# Nanobody design against a Roseobacter DUF1971 protein

The target is a DUF1971 domain-containing protein from an uncultured Roseobacter species, and the sequence used may be a single domain of it. The binder is a 118-residue nanobody. Nothing here is measured in the laboratory: structures and binding effects alike are computational predictions.

Target sequence: MPEGLQKYRETPPFTADDVPPSLLRDHATKEGVWACVCVTDGRISLHIVDDDVEQMHELSSGEKYLVAPMLRHRVALSEDAVFHIEFLQKALESDDDPHD

Starting nanobody: QVQLQESGGGLVQPGGSLRLSCIASGRTPSTYLLGWFRQVPGKERTFVSGIELKDDTTYYVNSVKGRFTISRDRAKNTVYLQMNSLKPEDTAVYYCAAEISFGAADYWGQGTQVTVSS

Folding the sequences together gives this model.
Amino acid sequence: MPEGLQKYRETPPFTADDVPPSLLRDHATKEGVWACVCVTDGRISLHIVDDDVEQMHELSSGEKYLVAPMLRHRVALSEDAVFHIEFLQKALESDDDPHD
Amino acid sequence: QVQLQESGGGLVQPGGSLRLSCIASGRTPSTYLLGWFRQVPGKERTFVSGIELKDDTTYYVNSVKGRFTISRDRAKNTVYLQMNSLKPEDTAVYYCAAEISFGAADYWGQGTQVTVSS
Repeated sequence: MPEGLQKYRETPPFTADDVPPSLLRDHATKEGVWACVCVTDGRISLHIVDDDVEQMHELSSGEKYLVAPMLRHRVALSEDAVFHIEFLQKALESDDDPHD
Repeated sequence: QVQLQESGGGLVQPGGSLRLSCIASGRTPSTYLLGWFRQVPGKERTFVSGIELKDDTTYYVNSVKGRFTISRDRAKNTVYLQMNSLKPEDTAVYYCAAEISFGAADYWGQGTQVTVSS
């Protein structure tokens, strides 16, 4: 449960047939943007690249992974993978000190 | 390439309304989302509202839900942001953005200032 993060966009489901090509290559979100990879069927290999060190996390149905802003990553899909992406940002003073 | 031109900013009192427009010109068959970000000095641009061009699904950050409405005119390639019940916290430069590569805001307008002050 990320603290202070607010989901602002959720994509429709993607499959191997319609996954945006940019997700299959090393990419990153911009500053201030978190991306949650949410798997609903099949499996996804999430490859995280940090300082030329690559780590892999396998995500199965019902699993989610929150990718930090600017962190390079890519996904690889099983044939039956179904997943969607949620985009989040820190709330802009939405819980600003209520003038206490 | 896509070119974006914003208009409609200005100075309003709290509780007032403004309507921002963004005209998208140029050719791109792959635009995923058109929308609005805003920037307060000293902070990063943050998402405000967007519309998926495939199915017109709309998104809003929580702080503007119920007050702002995004819409588009497909014939004019124009996106509108109707901003009602404006608060001083809405003061920012508002940027129109186009998402050509999924997950990135690839193209930006020059921004339009919205100032809400008593």

Numbering is sequential along each chain and follows no antibody scheme. The site spans the target's strand from Gln6 to Glu10, the following loop, a short helix with Ser22 and Leu23, the loop from His27 to Val33, and a strand bearing Phe87 and Gln89.

Each variant is compared with the parent sequence, meaning the best design up to that point. All substitutions are in the nanobody.

## L33Q and S101I

By the model's reckoning, the L33Q and S101I variant is a weaker binder than the parent sequence. Leu33 in CDR1 lies against the target's Arg9, while Ser101 in CDR3 has no lasting contact. The variant cannot be placed reliably on the target. Glutamine may be a poor match for the hydrocarbon stem of arginine, but the two substitutions cannot be judged separately here.

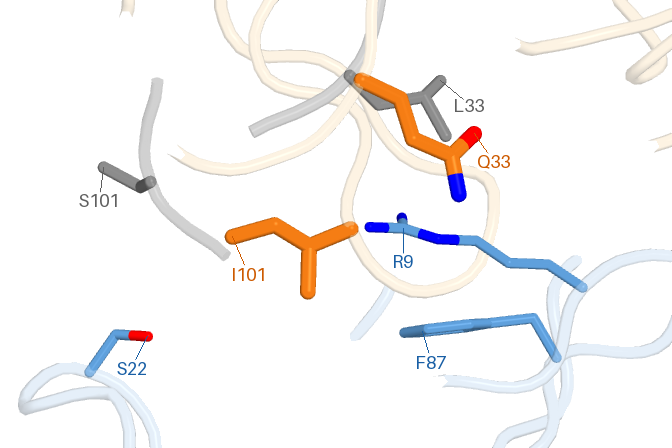
L33Q and S101I laid onto the parent's pose near target Arg9, Ser22 and Phe87, with old side chains gray, new ones orange and target residues blue. Throughout, dashed lines are the polar contacts of just the one model drawn; the text follows the consensus of the predictions, so the two can differ.

## L33Y and Y59K

Engineered into the parent sequence, L33Y and Y59K are predicted to loosen binding. Tyr59 in CDR2 rests on the target's Tyr8 and Arg9 and hydrogen-bonds to the backbone of Glu10. The variant has no dependable binding mode. A bulkier ring at 33 and a positive charge at 59 could each be unwelcome beside the arginine.

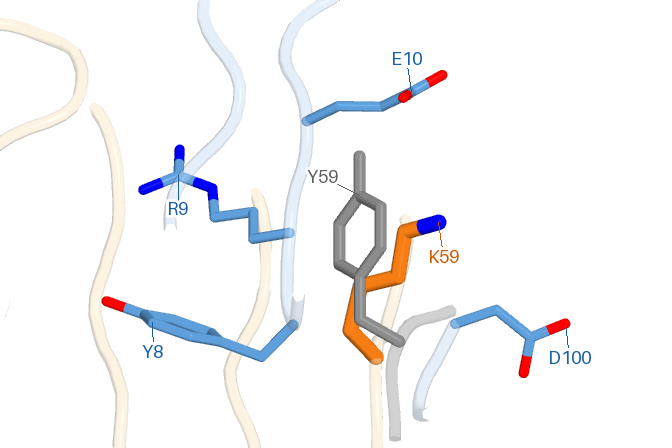
Y59K with target Tyr8, Arg9, Glu10 and Asp100.

## L33A and E99D

With L33A and E99D, the nanobody likely ranks below the parent sequence as a binder. Leu33 touches the target's Arg9, and Glu99 in CDR3 forms a salt bridge with it. Both replacements are shorter and may leave the arginine less well enclosed, although the variant's placement is too uncertain to show this.

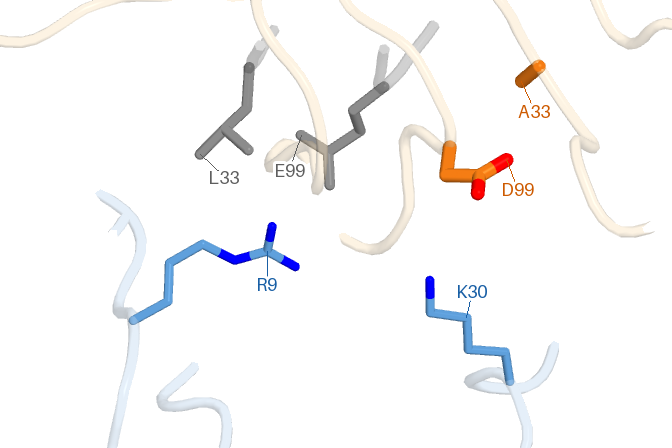
L33A and E99D with target Arg9 and Lys30.

## Y32V and F102P

Y32V with F102P is likely a large improvement. In CDR1, Tyr32 only grazes the target's Arg9 and Pro20, and Val32 keeps a faint contact with Arg9. In CDR3, Phe102 reaches the target's Thr11, Phe14, Pro20, Leu23, Ile85 and Phe87, whereas Pro102 settles on Leu23 and Phe87.

Elsewhere, the backbone of nanobody Arg45 gains a hydrogen bond to the target's Lys30, and nanobody Gly103 gains a backbone-to-backbone bond with the same lysine. Nanobody Asn62 loses its contact with the target's Gln6. Proline restricts the backbone and may shape CDR3 for the Gly103 bond, though Val32 could share the credit. Both substitutions are carried forward.

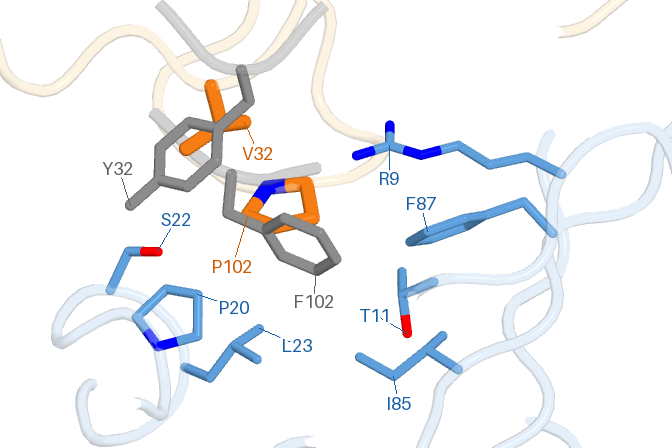
Y32V and F102P with target Arg9, Thr11, Pro20, Ser22, Leu23, Ile85 and Phe87.

## I100Y and A105V

The model rates the I100Y and A105V variant a much weaker binder than the parent sequence. Both positions are in CDR3. Ile100 brushes the target's Ser22, and Tyr100 makes a backbone hydrogen bond to it. Val105 lies against the target's Lys30, as alanine does. These contacts do not explain the decline.

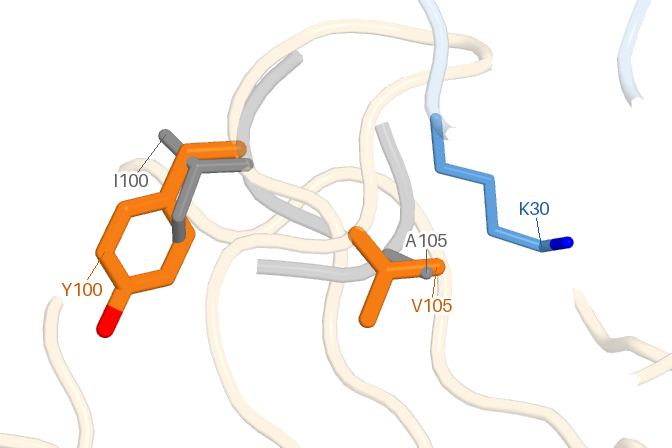
I100Y and A105V with target Lys30.

## I100T and G103Y

Introduced together, I100T and G103Y are predicted to loosen binding greatly. Ile100 has only its light contact with the target's Ser22, but Gly103 bonds to the Lys30 backbone. The model finds no convincing placement for the variant. Glycine allows close approach and unusual backbone angles, which tyrosine may prevent, although Thr100 could also contribute.

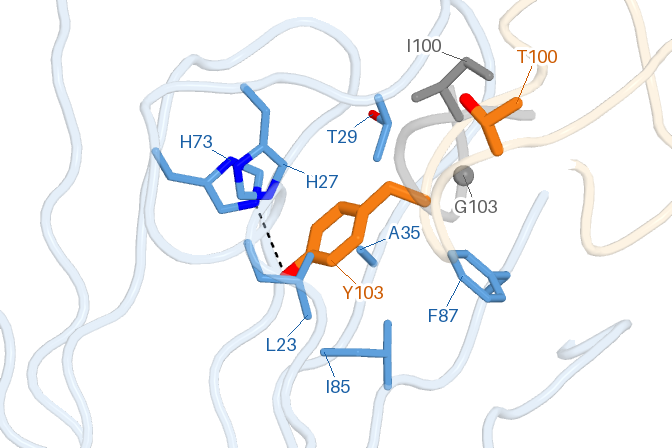
I100T and G103Y with target residues including Leu23, His27, Thr29 and Phe87.

## L33Q

With L33Q alone, the nanobody likely ranks far below the parent sequence. Leucine's contact with the target's Arg9 gives way to an unresolved binding mode. Glutamine is similar in size but polar, which suggests that this position needs a well-fitting nonpolar surface against the arginine. This substitution could also account for the earlier result with S101I.

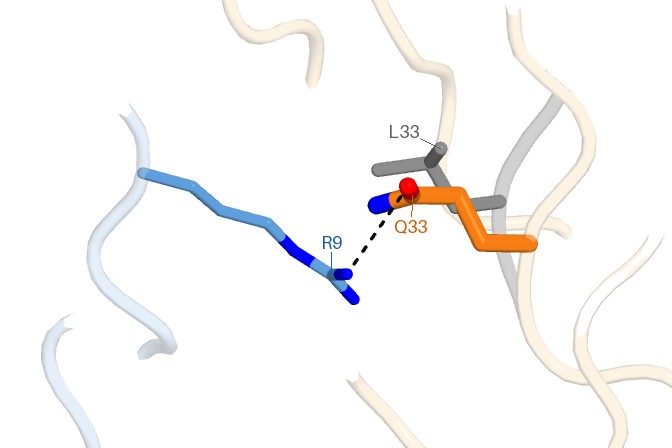
L33Q with target Arg9.

## L33E and S101A

L33E with S101A is likely a major setback. In the parent sequence, Leu33 meets the target's Arg9, and Ser101 skims Ser22 and His27. The variant cannot be positioned with confidence. Glutamate might seem a natural partner for arginine, but nanobody Glu52 and Glu99 already pair with it. Losing leucine's fit is a plausible cause, with the effect of Ala101 unknown.

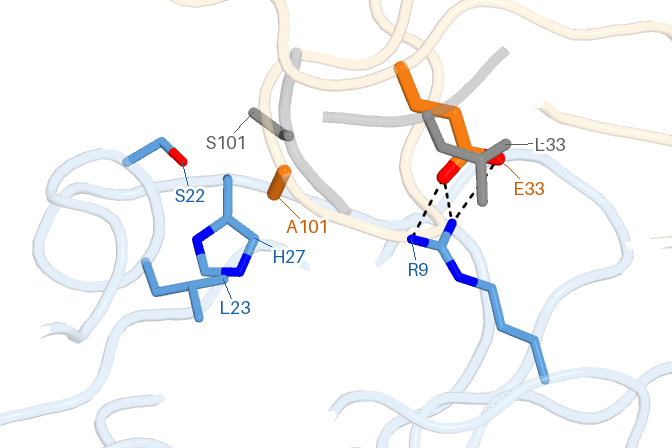
L33E and S101A with target Arg9, Ser22, Leu23 and His27.

## Y59K and A105V

By the model's reckoning, the Y59K and A105V variant binds far more weakly than the parent sequence. Tyr59 leans on the target's Arg9 and Ala105 on Lys30, and no reliable complex emerges once they are replaced. Lys59 may repel the arginine. However, Val105 also appears in another variant predicted to be much weaker, so either could be responsible.

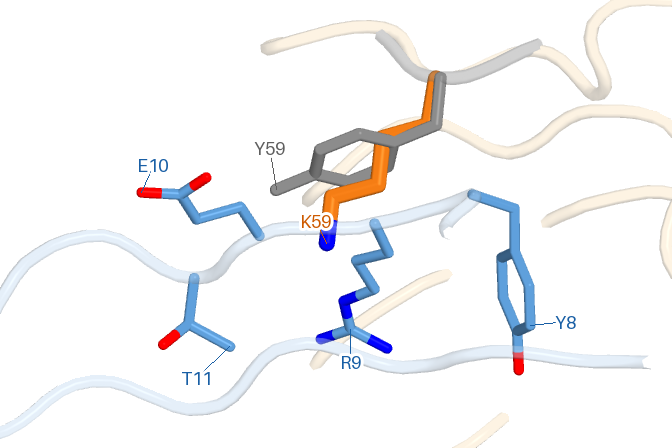
Y59K laid onto the parent's pose, with target Tyr8, Arg9, Glu10 and Thr11.

## P102I

Engineered into the parent sequence, P102I is expected to loosen binding sharply. Pro102 sits on the target's Leu23 and Phe87. Ile102 keeps Phe87 and reaches Phe14 and Pro20, but loses Leu23, and the backbone bond from nanobody Gly103 to the target's Lys30 disappears.

That bond is also missing with phenylalanine at 102. Proline therefore seems to provide a loop shape that matters more than wider hydrophobic contact.

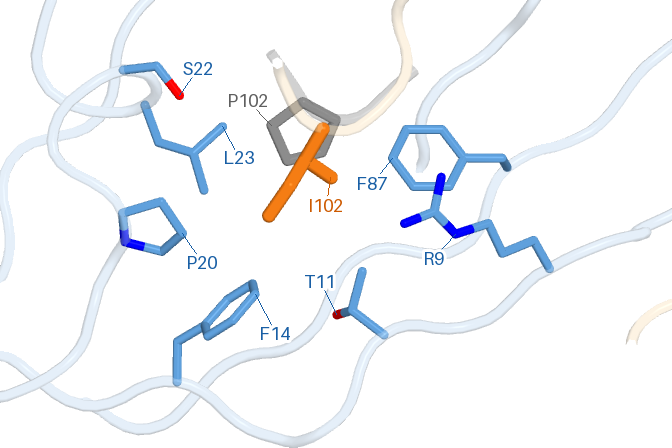
P102I with target residues including Phe14, Pro20, Leu23 and Phe87.

## Y59G

With Y59G, the nanobody likely ranks far above the parent sequence as a binder. Tyrosine's contact with the target's Arg9 is gone, and glycine only grazes Tyr8. Other nanobody residues gain contacts: framework Phe47 with the target's Arg9, and Glu52 and Lys54 in CDR2 with Thr11 and Pro12, respectively.

Removing the ring appears to let this face of the nanobody settle closer to the target. A side chain can touch the target and still obstruct a better fit. Gly59 is carried forward.

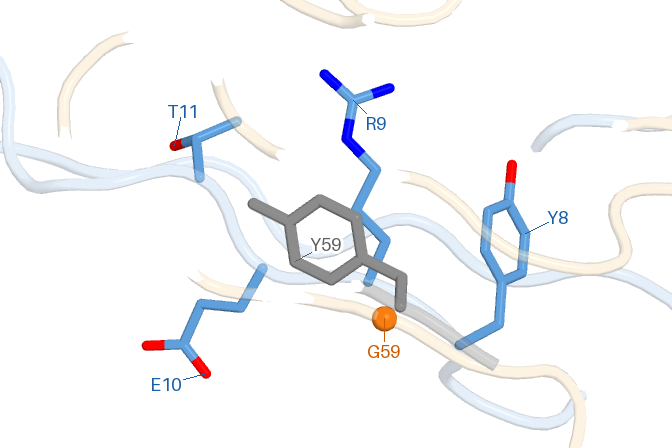
Y59G with target Tyr8, Arg9, Glu10 and Thr11.

## K54V and G103A

K54V with G103A is likely a severe setback. Lys54 lies against the target's Pro12, hydrogen-bonds to the Pro13 backbone and forms a salt bridge with Asp18. Valine can make neither polar interaction, and alanine adds a methyl group where Gly103 meets the target's Lys30 backbone. Either change could explain why the variant has no well-defined placement.

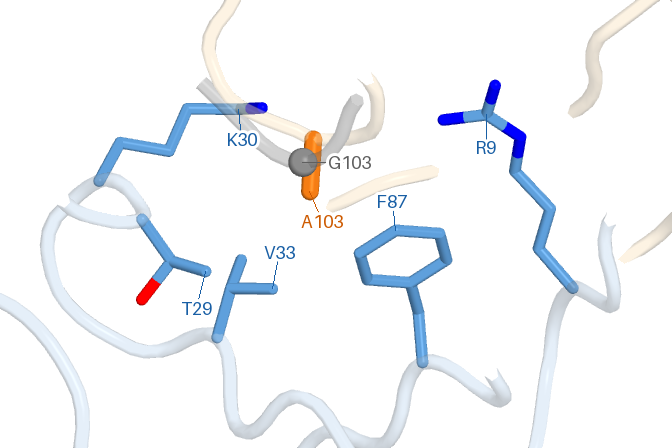
G103A with target Arg9, Thr29, Lys30, Val33 and Phe87.

## I100E and S101I

The model rates the I100E and S101I variant a stronger binder than the parent sequence. Ile100 by now makes a backbone hydrogen bond to the target's Ser22, and Glu100 retains it. Ile101 rests firmly against the target's Ser22 and His27, which serine only skims, while nanobody Pro102 gives up a contact with the target's Pro20.

The larger nonpolar side chain at 101 plausibly fills space beside the histidine, but its effect is not separated from that of Glu100. Both are carried forward.

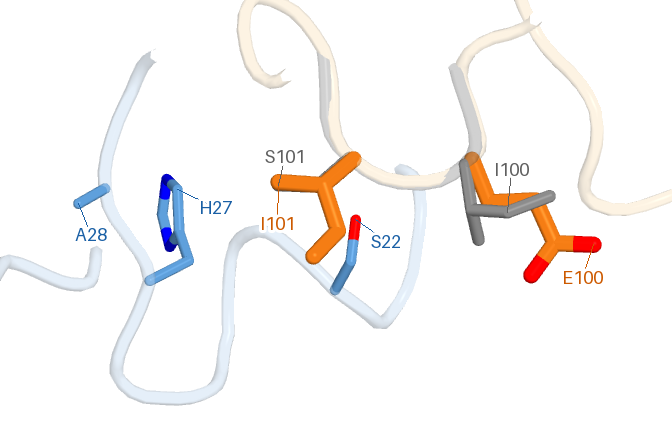
I100E and S101I with target Ser22, His27 and Ala28.

## G59Y and G103L

Built into the parent sequence, G59Y and G103L are predicted to loosen binding greatly. Gly59 lies lightly by the target's Tyr8, Gly103 bonds to the Lys30 backbone, and the variant has no trustworthy binding mode. Restoring tyrosine reverses a favorable substitution. Earlier designs carry Tyr59 and still adopt a defined pose, however, so Leu103 probably adds a problem of its own.

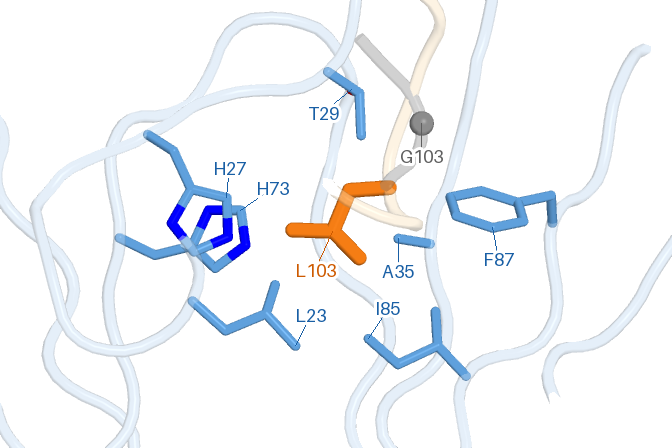
G103L with target residues including Leu23, His27, Thr29 and Phe87.

## G59L and G103S

With G59L and G103S, the nanobody likely ranks far below the parent sequence. The same glycines, beside the target's Tyr8 and Lys30, gain smaller side chains this time, yet the placement is again uncertain. Even serine may be too much at 103, although Leu59 could also block close approach.

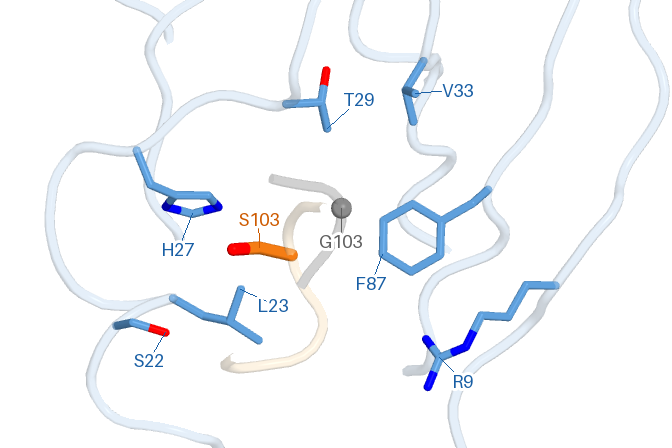
G103S with target residues including Leu23, His27, Thr29, Val33 and Phe87.

## V32W and E99D

V32W with E99D is likely a large step backward. Val32 now rests on the target's Pro20, whereas Trp32 finds no lasting contact. Asp99 keeps the salt bridge to the target's Arg9. Nanobody Phe47 loses its contact with Arg9, however, and Glu52 loses the target's Thr11 and Pro12. The bulky ring or the shorter acid may shift the nanobody enough to loosen this face.

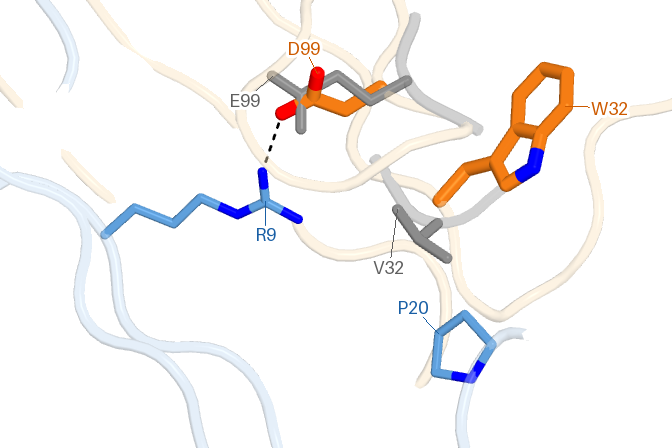
V32W and E99D with target Arg9 and Pro20.

## The resulting design

The best design overall carries Y32V, Y59G, I100E, S101I and F102P. It is predicted to bind far better than the starting nanobody, and its interface is modelled with confidence.

Final sequence: QVQLQESGGGLVQPGGSLRLSCIASGRTPSTVLLGWFRQVPGKERTFVSGIELKDDTTGYVNSVKGRFTISRDRAKNTVYLQMNSLKPEDTAVYYCAAEEIPGAADYWGQGTQVTVSS

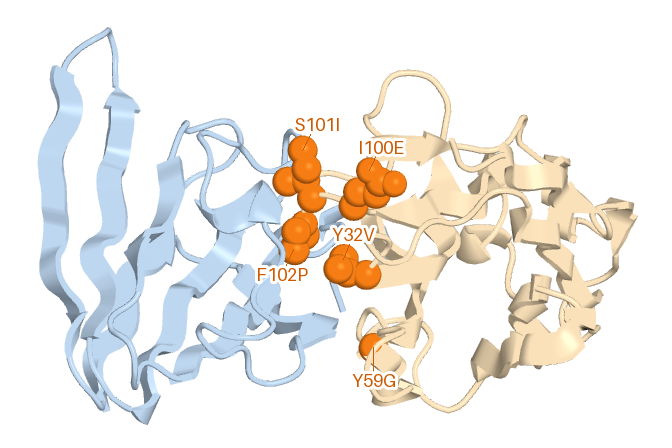
The whole final complex, with the target pale blue, the nanobody pale orange and side chains that differ from the start as orange spheres.

## What this target wants from a binder

The predictions favor surrounding the target's Arg9 with both nonpolar surface and negative charge, supplied by nanobody Leu33, Phe47, Glu52 and Glu99. Nearby, they favor glycine at 59, which seems to let CDR2 approach the target, where nanobody Lys54 pairs with Asp18. A compact valine at 32 meets the target's Pro20.

In CDR3, they favor proline at 102 against the target's Leu23 and Phe87, followed by glycine at 103 for the backbone bond to Lys30. Framework Phe37, Arg45 and Trp108 also engage that lysine. Glu100 and Ile101 are favored as a pair beside the target's Ser22 and His27.

The clearest changes to avoid are glutamine at 33, isoleucine at 102 and tyrosine at 59, each computed to be much weaker in a direct comparison. Other replacements of Leu33, any side chain at 103, Val54, Asp99, Val105 and Trp32 also look unfavorable, though they appear only in paired substitutions. Overall, the predictions favor close fit and backbone hydrogen bonding over added bulk.